Antibody design against a Fusarium Nudix hydrolase domain protein

The target was a Nudix hydrolase domain-containing protein from the Fusarium incarnatum-equiseti species complex, and the sequence used may be one domain of it. The site centred on the strands spanning roughly residues 135 to 151, flanked by loops near residues 61, 92 and 191, and offered aromatic and aliphatic side chains interspersed with charges. Nothing was measured at the bench; all structures and outcomes here came from a structure prediction model.

Target sequence: MILSTTLFTTVSTLMILQVLSGLRKRRVLKRYRSSHSSSAMNFLQMSNTVALDYARNILFKKVDKITVGAAILHKSKRSILMLKRAAHETYYPNVFELPGGKIDGAEKIHDAIVREVKEETGLTVTKVIASSEPFTYFTEKTVDEKIILRTTLQLSYVVEVKEDGDGFVVDLEEHSEGRWVEADEADGVVMAGEMKNLVLQALQME

The binder was an antibody Fv, numbered sequentially along each chain. A script chose the replacements, and each variant was built on and compared with the current lead, initially the starting design.

Starting design: VH: QVQLQESGPGLVKPSETLSLTCTVSGYSISTDVLWNWIRQPFGKGLEWMGYIRFLDLANFNPSLKNRVTISRDTSKNQFSLKLSSVTAADTAVYYCARFDVLTQGQYWGQGTTVTVSS VL: DIQMTQSPSSLSASVGDRVTITCRASQDIDGDLNWYQQKPGKAPKLLIYYASDLQSGVPSRFSGSGSGTDYTFTISSLQPEDIATYFCQQRYVIPFTFGGGTKLEIK

A model of the two together, with the target as the first chain:
């Protein structure tokens, strides 16, 4: 007898959809979603497939891809760790972002956060404290000389890490540098407007 | 509230460059959304001309790509269209428009008519 | 380029009638289709996005459906203020393309 992650994930997805079907109307779901749209904590225990279905069917968002980001606050300074995307990156080269990336295989979003932070910074996530407001952005993908416009949902979380100091190790394949950014420095750091709002909100946490 | 408004000459001579500006208020042009130019010949359908976005990334309609330039001026919160070598076929109403990722935030200017005539 | 074939090109109906407009894409657009209303002298107004999702503030008599290449726009009970030209638009592949429009008139 084989107990598979795919089987459990499928059952969980059906149960979530069945519960929301019991709530009945798309309008009721849209109103409920609008009042709760700032919390991404519901996603943490979902796999990529479940999260995409939830975004499309429950939040009524056309989402082609999900990415995660980790807001790592310095334990003794009011600063947040940011990584500068490498110049050769297809999307947003030379732009600062949070540690993070896409969800691999069948892993849960929580595990993707832990993995990406470790891979990109060497830091060990010990706890997810809070979620930030999700945001979406366009990416452009060229296929057979056609440009396909894709949408990505960014899920971001304030996390605690084991390490106490200023140290981190940048994975130079994807990022060219890392920096602890303070609130008064954020305007001088190249990042998307939605990312800046997220960073400033995270820095207001005490 | 977000508002977009087109401005520029209403009359352009053939072979010259059409130049229009869209002034954006209530929202920053630096936000990563699509800042579009769309035109409509009188009594006809809509034609997407191109967009500019964050970091001046841009895409243009291939039918126009050698004639179209779109640029931003973040200090004035504006984005602009240049269409070179115009002919009578370029006579149209020109719209600027903001397209958000999920289309829930679409904002259009009122449109400005440009006539190409001697 | 993805061509958007919209039909009919014009339509005459009475107040209270059910109105249906179709849009066919030359290839699969993954449901990334918008419907717009345009009144004379005005900019287009987004009514429906992602084929079936109603834009905020749009009356519930407007609806959309479809997938793949075939899409339908419906007004369940035509009102006098619905006189306009209607356009579909795909936003999946650049360049974005619009249907030719349907001019809707009251009998």
């Amino acid at each position: 007898m084989i107990l598979s992650t795919t089987l459990f994930t499928t059952v969980s997805t059906l149960m979530i959809l069945q519960v929301l079907s019991g709530l009945r109307k798309r309008r009721v779901l849209k109103r409920y979603r609008s009042s709760h749209s700032s919390s991404a904590m519901n996603f943490l225990q979902m796999s990529n497939t479940v999260a995409l279905d939830y975004a499309r069917n429950i939040l009524f968002k056309k989402v082609d891809k999900i990415t995660v980001g980790a807001a790592i606050l310095h334990k003794s300074k009011r600063s947040i760790l940011m990584l500068k995307r490498a110049a050769h990156e297809t999307y947003y080269p030379n732009v600062f972002e949070l540690p993070g990336g896409k969800i691999d295989g069948a892993e849960k979003i929580h595990d993707a956060i832990v993995r990406e932070v470790k891979e990109e910074t060497g830091l060990t996530v010990t706890k997810v404290i809070a979620s930030s407001e999700p945001f979406t952005y366009f990416t452009e993908k060229t296929v057979d000389e056609k440009i396909i416009l894709r949408t990505t949902l960014q899920l971001s979380y304030v996390v605690e890490v084991k390490e106490d100091g200023d140290g981190f190790v940048v994975d130079l394949e994807e990022h060219s540098e890392g920096r602890w950014v303070e609130a008064d420095e954020a305007d001088g750091v190249v990042m998307a407007g939605e990312m800046k709002n997220l960073v400033l909100q995270a820095l207001q946490m005490e | 509230q977000v508002q977009l408004q087109e401005s520029g000459p209403g009359l352009v001579k053939p072979s010259e460059t059409l130049s229009l500006t869209c002034t954006v208020s209530g929202y920053s042009i630096s936000t990563d959304v699509l800042w579009n130019w769309i035109r409509q010949p009188f009594g006809k359908g809509l034609e997407w001309m191109g967009y500019i976005r964050f970091l001046d990334l841009a895409n243009f309609n291939p039918s126009l790509k050698n004639r179209v330039t779109i640029s931003r001026d973040t200090s004035k919160n504006q984005f602009s269209l240049k269409l070179s070598s115009v002919t009578a076929a370029d006579t149209a109403v020109y719209y600027c428009a903001r397209f958000d990722v999920l289309t829930q935030g679409q904002y259009w200017g009122q449109g400005t008519t440009v006539t190409v005539s001697s | 380029d993805i061509q958007m074939t919209q039909s009919p090109s014009s339509l005459s109906a009475s107040v209270g009638d059910r109105v249906t407009i179709t849009c066919r894409a030359s290839q699969d657009i993954d449901g990334d289709l918008n419907w717009y209303q345009q009144k004379p002298g005005k900019a287009p107004k987004l009514l429906i996005y992602y084929a079936s999702d109603l834009q905020s503030g749009v009356p519930s008599r407007f609806s959309g459906s479809g997938s793949g290449t075939d899409y339908t726009f419906t007004i369940s009970s035509l009102q006098p203020e619905d006189i306009a030209t209607y356009f579909c638009q795909q936003r999946y592949v650049i360049p974005f393309t619009f249907g030719g429009g349907t001019k809707l008139e009251i009998k």

Per the model, heavy-chain R53M + light-chain Y49F + light-chain I94L probably lowered affinity sharply. Heavy-chain R53, in CDR-H2, had formed a salt bridge with target E140 and hydrogen bonds to target Y92 and the F138 backbone, none of which a methionine side chain can supply. Light-chain I94, in CDR-L3, had paired backbones with target I147, while framework Y49 had no stable contact. The variant could not be placed reliably on the target, and the replacements could not be judged separately.

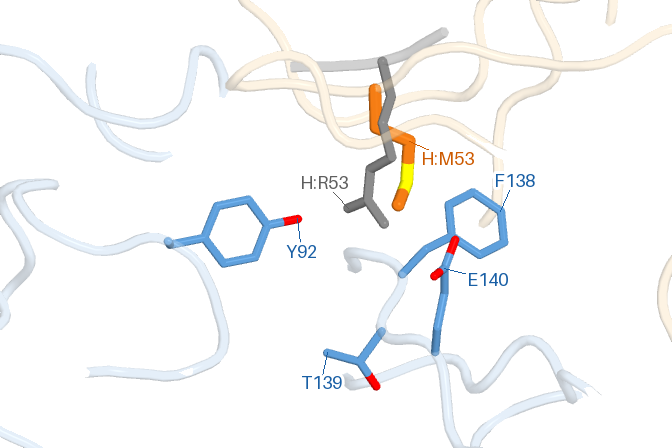
Heavy-chain R53M near target Y92, F138 and E140, with the old side chain gray, the new one orange and target residues blue. Dashes in these pictures mark polar contacts in a single prediction; the discussion ignores those that don't recur across predictions.

Engineered into the current lead, heavy-chain R53A + L55I + L102R was predicted to loosen binding greatly. Alanine removed the charge and reach of R53. Heavy-chain L55 had rested against target Y92 and V95, and L102, in CDR-H3, against target K61, where an arginine might meet repulsion. With no dependable complex, each remained only a possible cause.

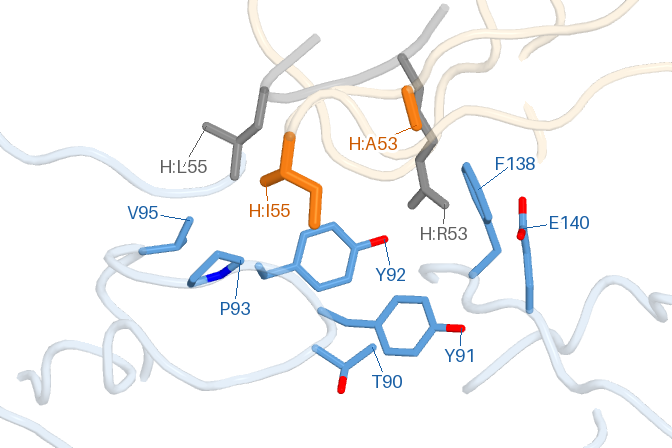
Heavy-chain R53A + L55I near target Y92, V95, F138 and E140.

For variant heavy-chain R53H, predicted affinity was far lower than for the current lead. Changing this position alone was enough to leave the binding mode uncertain. Histidine is shorter than arginine and mostly uncharged, so it presumably could not pair with target E140 while also reaching target Y92 and the F138 backbone.

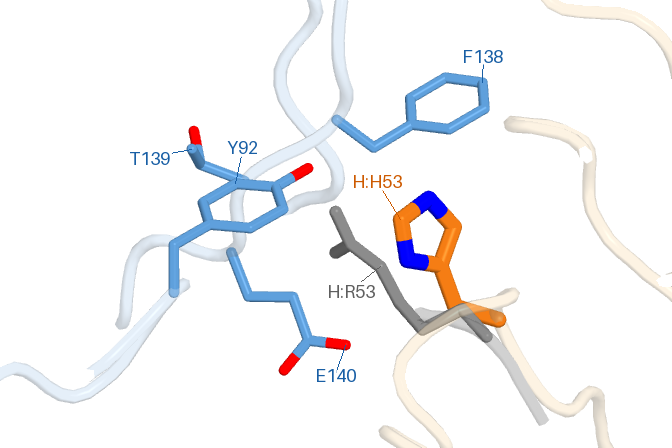
Heavy-chain R53H near target Y92, F138 and E140.

The model suggested that heavy-chain Y51N + heavy-chain F54L + light-chain R91S cut affinity substantially. Heavy-chain Y51 had hydrogen-bonded to target E140, heavy-chain F54 had lain against target Y92, M191 and A192, and light-chain R91 had touched target F138. Every new side chain was smaller, which may have left gaps, but the complex was too uncertain to show which mattered.

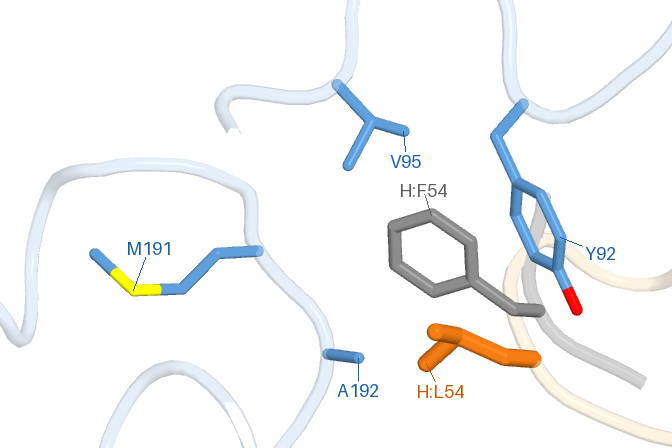
Heavy-chain F54L near target Y92, V95, M191 and A192.

Introduced into the current lead, heavy-chain N59G loosened modelled binding markedly. This CDR-H2 asparagine had also hydrogen-bonded to target E140. Glycine removes the side chain and frees the backbone, so it may have unsettled the surrounding structure as well as deleting the bond. No trustworthy placement emerged to test that idea.

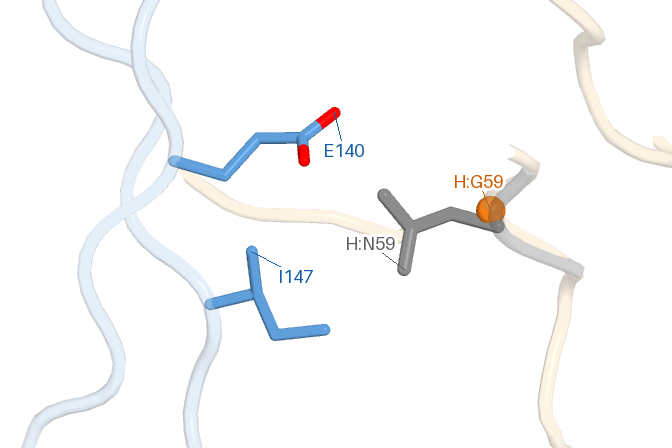
Heavy-chain N59G, laid onto the earlier design's pose, near target E140 and I147.

Variant light-chain F96Y had a predicted affinity similar to the current lead's. The CDR-L3 phenylalanine had sat against target L149, whereas tyrosine only grazed it and the antibody shifted. Heavy-chain L34 picked up target L149 and heavy-chain D32 reached target F138, but heavy-chain Y51 lost its hydrogen bond to target E140 and light-chain Y92 its backbone bond to target L149. Gains and losses apparently balanced, and the replacement was not kept.

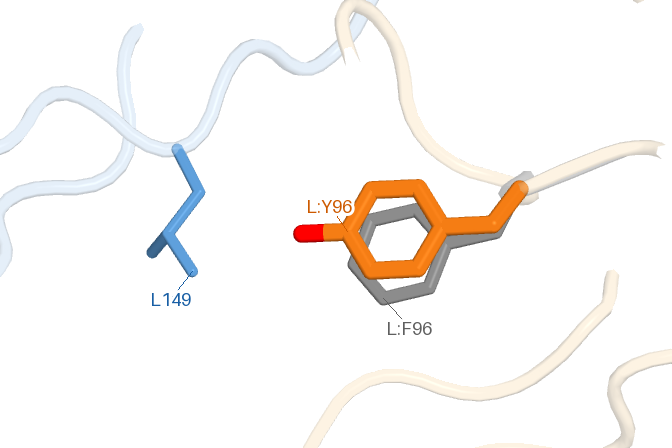
Light-chain F96Y near target L149.

According to the model, light-chain V93D probably lowered affinity a great deal. V93 had only brushed target K146, I147 and I148, so its own contacts did not explain why the complex became uncertain. Its CDR-L3 neighbours both bonded to the backbone of that target strand, however, and aspartate, which is charged and poorly suited to strands, may have disturbed the pairing.

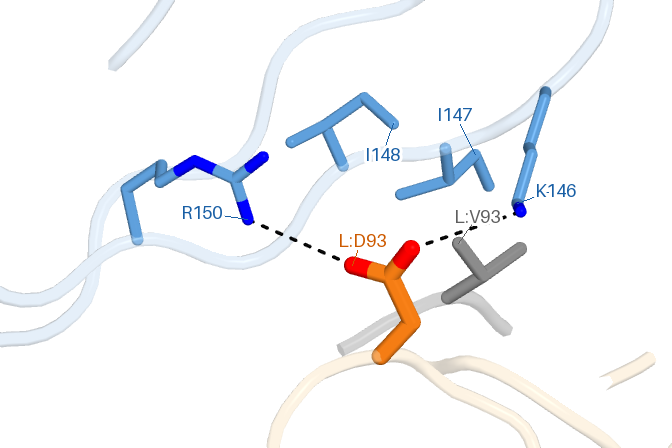
Light-chain V93D near target K146, I147 and I148.

Built into the current lead, heavy-chain Y51R was predicted to weaken binding severely, and the model could not settle on a complex. Arginine might have seemed a natural partner for target E140. Since the F96Y variant had tolerated losing the tyrosine's hydrogen bond, the likelier trouble was losing the ring or crowding another positive charge next to heavy-chain R53.

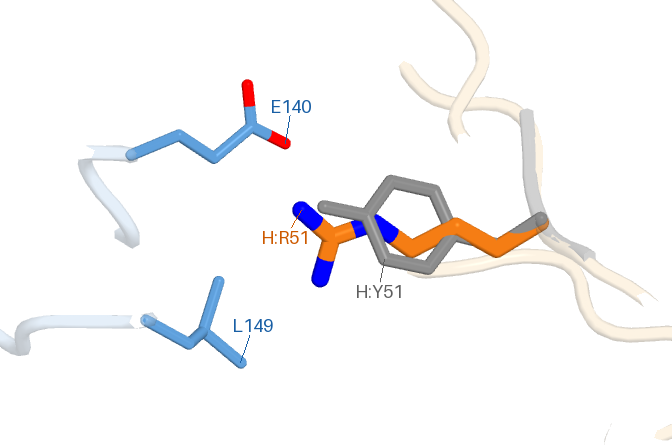
Heavy-chain Y51R, laid onto the earlier design's pose, near target E140 and L149.

For variant heavy-chain L55F, computed affinity was about level with the current lead. Phenylalanine kept the leucine's contacts with target Y92 and V95 and extended to target V190. There seemed to be room for a larger hydrophobic group but no clear reward, and leucine stayed.

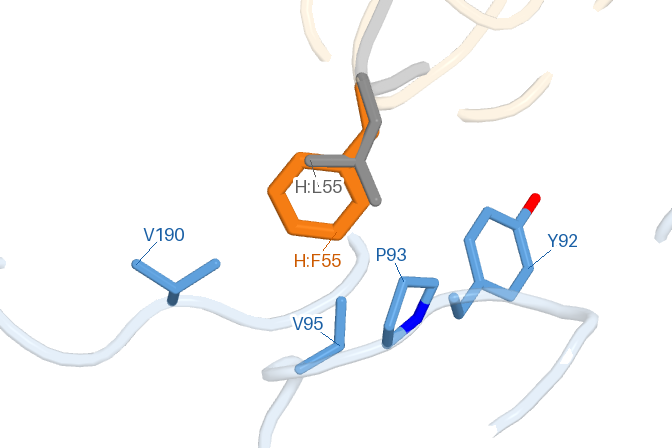
Heavy-chain L55F near target Y92, V95 and V190.

Per the model, heavy-chain V101S probably boosted affinity. The CDR-H3 valine had leaned on target T136, Y137, F138 and T151. Serine gave up T151 but hydrogen-bonded to the side chain and backbone of T136, and the backbone of heavy-chain L102 also bonded to that threonine. A small hydroxyl side chain plausibly suited the strand's exposed polar groups. This variant became the current lead.

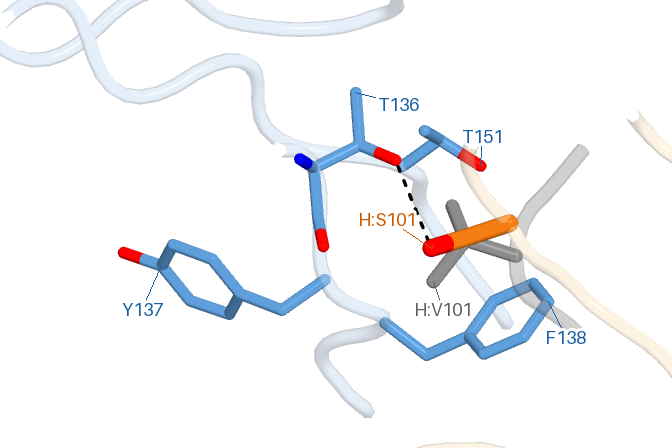
Heavy-chain V101S near target T136, Y137, F138 and T151.

Engineered into the current lead, heavy-chain D32M tightened predicted binding. The CDR-H1 aspartate had hydrogen-bonded to target Y92. Methionine instead nestled among target Y92, Y137, A192 and E194, with its backbone bonded to E194. Heavy-chain S30 gained a backbone bond to target G193, and heavy-chain T31 met target G193 and E194. Some contacts of heavy-chain R53 and S101 were lost. A flexible, uncharged side chain probably fitted this largely hydrophobic recess and let the loop approach the acidic E194. The replacement was carried forward.

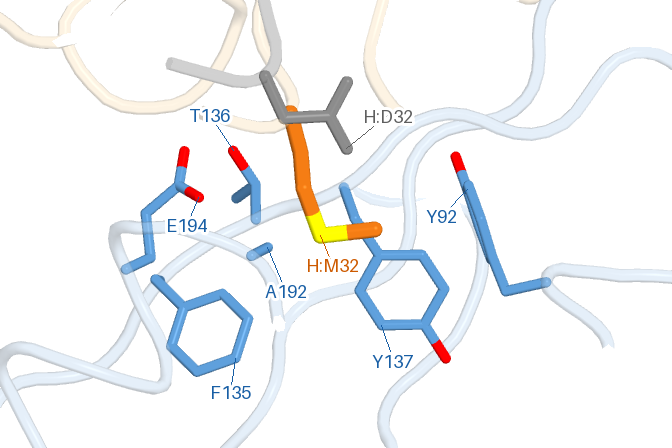
Heavy-chain D32M near target Y92, Y137, A192 and E194.

For variant heavy-chain L57R + light-chain R91F + light-chain F96I, predicted affinity was higher than for the current lead. Heavy-chain L57, in CDR-H2, had hardly reached target Y92; arginine lay along target Y91 and Y92 and formed a salt bridge with target E140. Light-chain R91 by then only skimmed target L149, whereas phenylalanine met the ring of target F138. Light-chain I96 gave up the contact with target L149. Heavy-chain S101 bonded to the backbone of target T136 and Y137, while heavy-chain N59 lost its bond to target E140, which suggested that bond was dispensable here. The salt bridge and aromatic contact were plausible contributors, though neither was isolated. All three replacements entered the current lead.

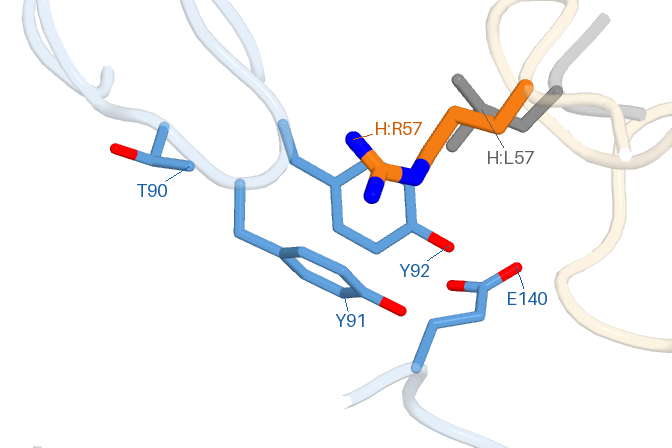
Heavy-chain L57R near target Y91, Y92 and E140.

The model indicated that heavy-chain R57P + F99P + S101E probably lowered affinity. Proline 57 had no lasting target contact, and heavy-chain R53 also lost its salt bridge to target E140. Glutamate 101 kept a bond to target T136 through its backbone but brought negative charge near target E194. Proline 99, in CDR-H3, touched target F138 more fully than phenylalanine had. Poorer charge matching offered a reasonable explanation, and the current lead stood.

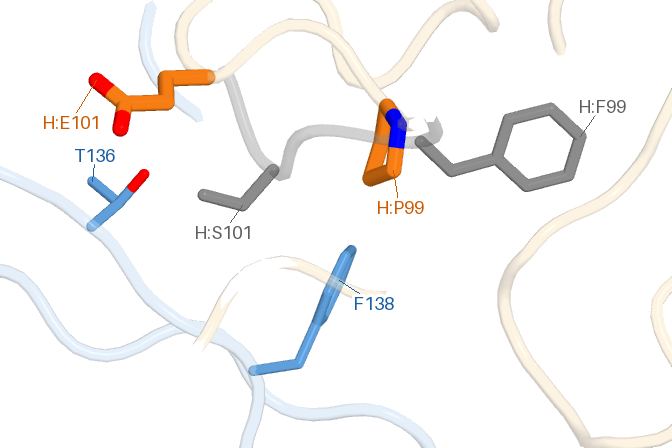
Heavy-chain S101E + F99P near target T136 and F138, with the previous binder laid onto the new pose.

Placed in the current lead, heavy-chain M32P + R53N + F99L was predicted to loosen binding drastically. Asparagine 53 lost the arginine's hold on target Y91, F138 and E140. Proline 32, lacking a backbone NH, lost the bond to target E194, along with contact with target Y92 and A192. Leucine 99, like phenylalanine, scarcely met target F138. The antibody shifted and CDR-H1 left target G193. The result fitted the earlier sensitivity at position 53, though proline may have added to it.

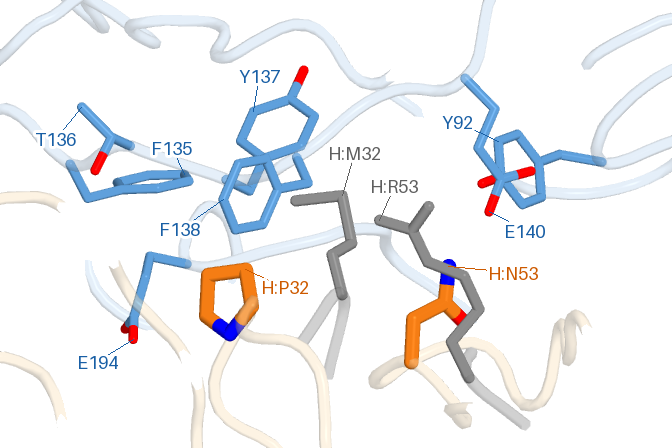
Heavy-chain M32P + R53N near target Y92, Y137, F138, E140 and E194.

Variant heavy-chain M32A + R53T + R57L had much lower predicted affinity than the current lead. Alanine 32 kept the backbone bond to target E194 and contact with target Y137 but filled less of the recess. Threonine 53 made no stable contact, and leucine 57 just brushed target P93. Both arginines that had paired with target E140 were gone, and a restored hydrogen bond from heavy-chain N59 apparently could not compensate.

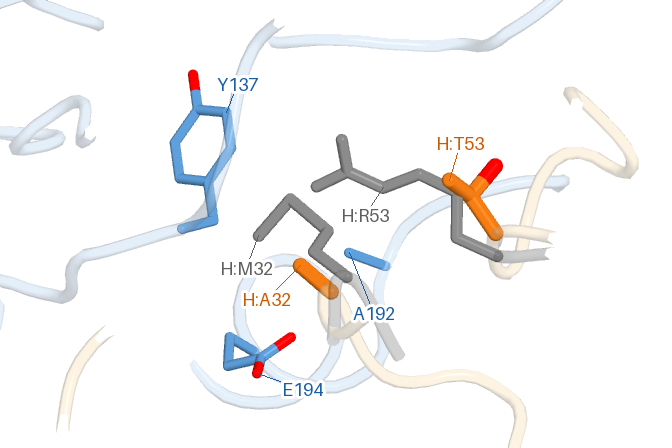
Heavy-chain M32A + R53T near target Y137, A192 and E194, with the previous binder laid onto the new pose.

Per the model, heavy-chain F54L + L55G + S101P probably left affinity about unchanged. Leucine 54 retained target Y92 and A192 but lost V95 and M191, and glycine 55 kept little contact. Proline 101 gave up the serine's hydrogen bonds while fitting against target T136, Y137, F138 and T151. Heavy-chain R53 gained a hydrogen bond to target Y92, and heavy-chain N59 one to target E140. These may have offset the losses, so neither bulk at 54 and 55 nor the hydroxyl at 101 looked indispensable. The variant was not adopted.

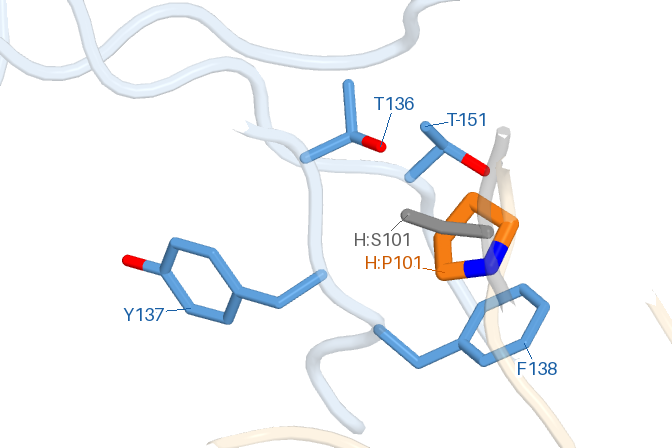
Heavy-chain S101P near target T136, Y137, F138 and T151.

Engineered into the current lead, heavy-chain Y51R + R53S + L55I greatly loosened modelled binding. Arginine 51 formed a salt bridge with target E140, but serine 53 had no steady partner, and isoleucine 55 kept target Y92 while losing V95. A positive charge at 51 apparently could not stand in for R53, which had also bonded to target Y91 and the F138 backbone.

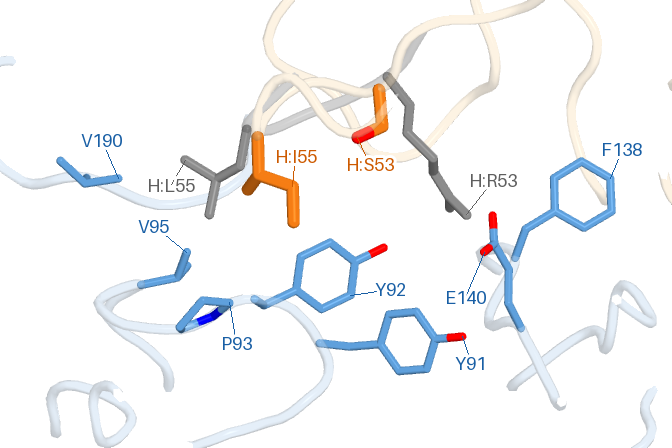
Heavy-chain R53S + L55I near target Y91, Y92, V95, F138 and E140.

The best design overall carried heavy-chain D32M + L57R + V101S and light-chain R91F + F96I. It was predicted to bind far better than the starting design, with a confidently modelled interface.

Final design: VH: QVQLQESGPGLVKPSETLSLTCTVSGYSISTMVLWNWIRQPFGKGLEWMGYIRFLDRANFNPSLKNRVTISRDTSKNQFSLKLSSVTAADTAVYYCARFDSLTQGQYWGQGTTVTVSS VL: DIQMTQSPSSLSASVGDRVTITCRASQDIDGDLNWYQQKPGKAPKLLIYYASDLQSGVPSRFSGSGSGTDYTFTISSLQPEDIATYFCQQFYVIPITFGGGTKLEIK

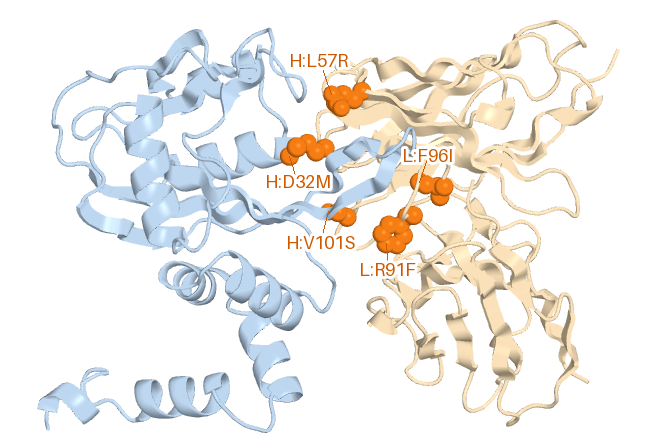
The whole final complex, with the target pale blue, the binder pale orange and side chains that differ from the start as orange spheres.

Above all, the predictions favored arginine at heavy-chain 53, engaging target E140 and the F138 backbone; every variant that replaced it fared far worse. Around it they favored heavy-chain Y51 and N59 and, on less direct evidence, a second arginine at heavy-chain 57. They also favored methionine at heavy-chain 32 for the recess by target Y92, Y137 and A192, and a compact, uncharged residue such as serine at heavy-chain 101 against target T136. On the light chain, the favored arrangement paired the backbone of residues 92 and 94 with target L149 and I147, and set phenylalanine 91, tested only in combination, against target F138. Heavy-chain 54 and 55 and light-chain 96 appeared more forgiving. The predictions argued against aspartate at light-chain 93, glycine at heavy-chain 59, arginine at heavy-chain 51 and, more tentatively, acidic side chains near target E194.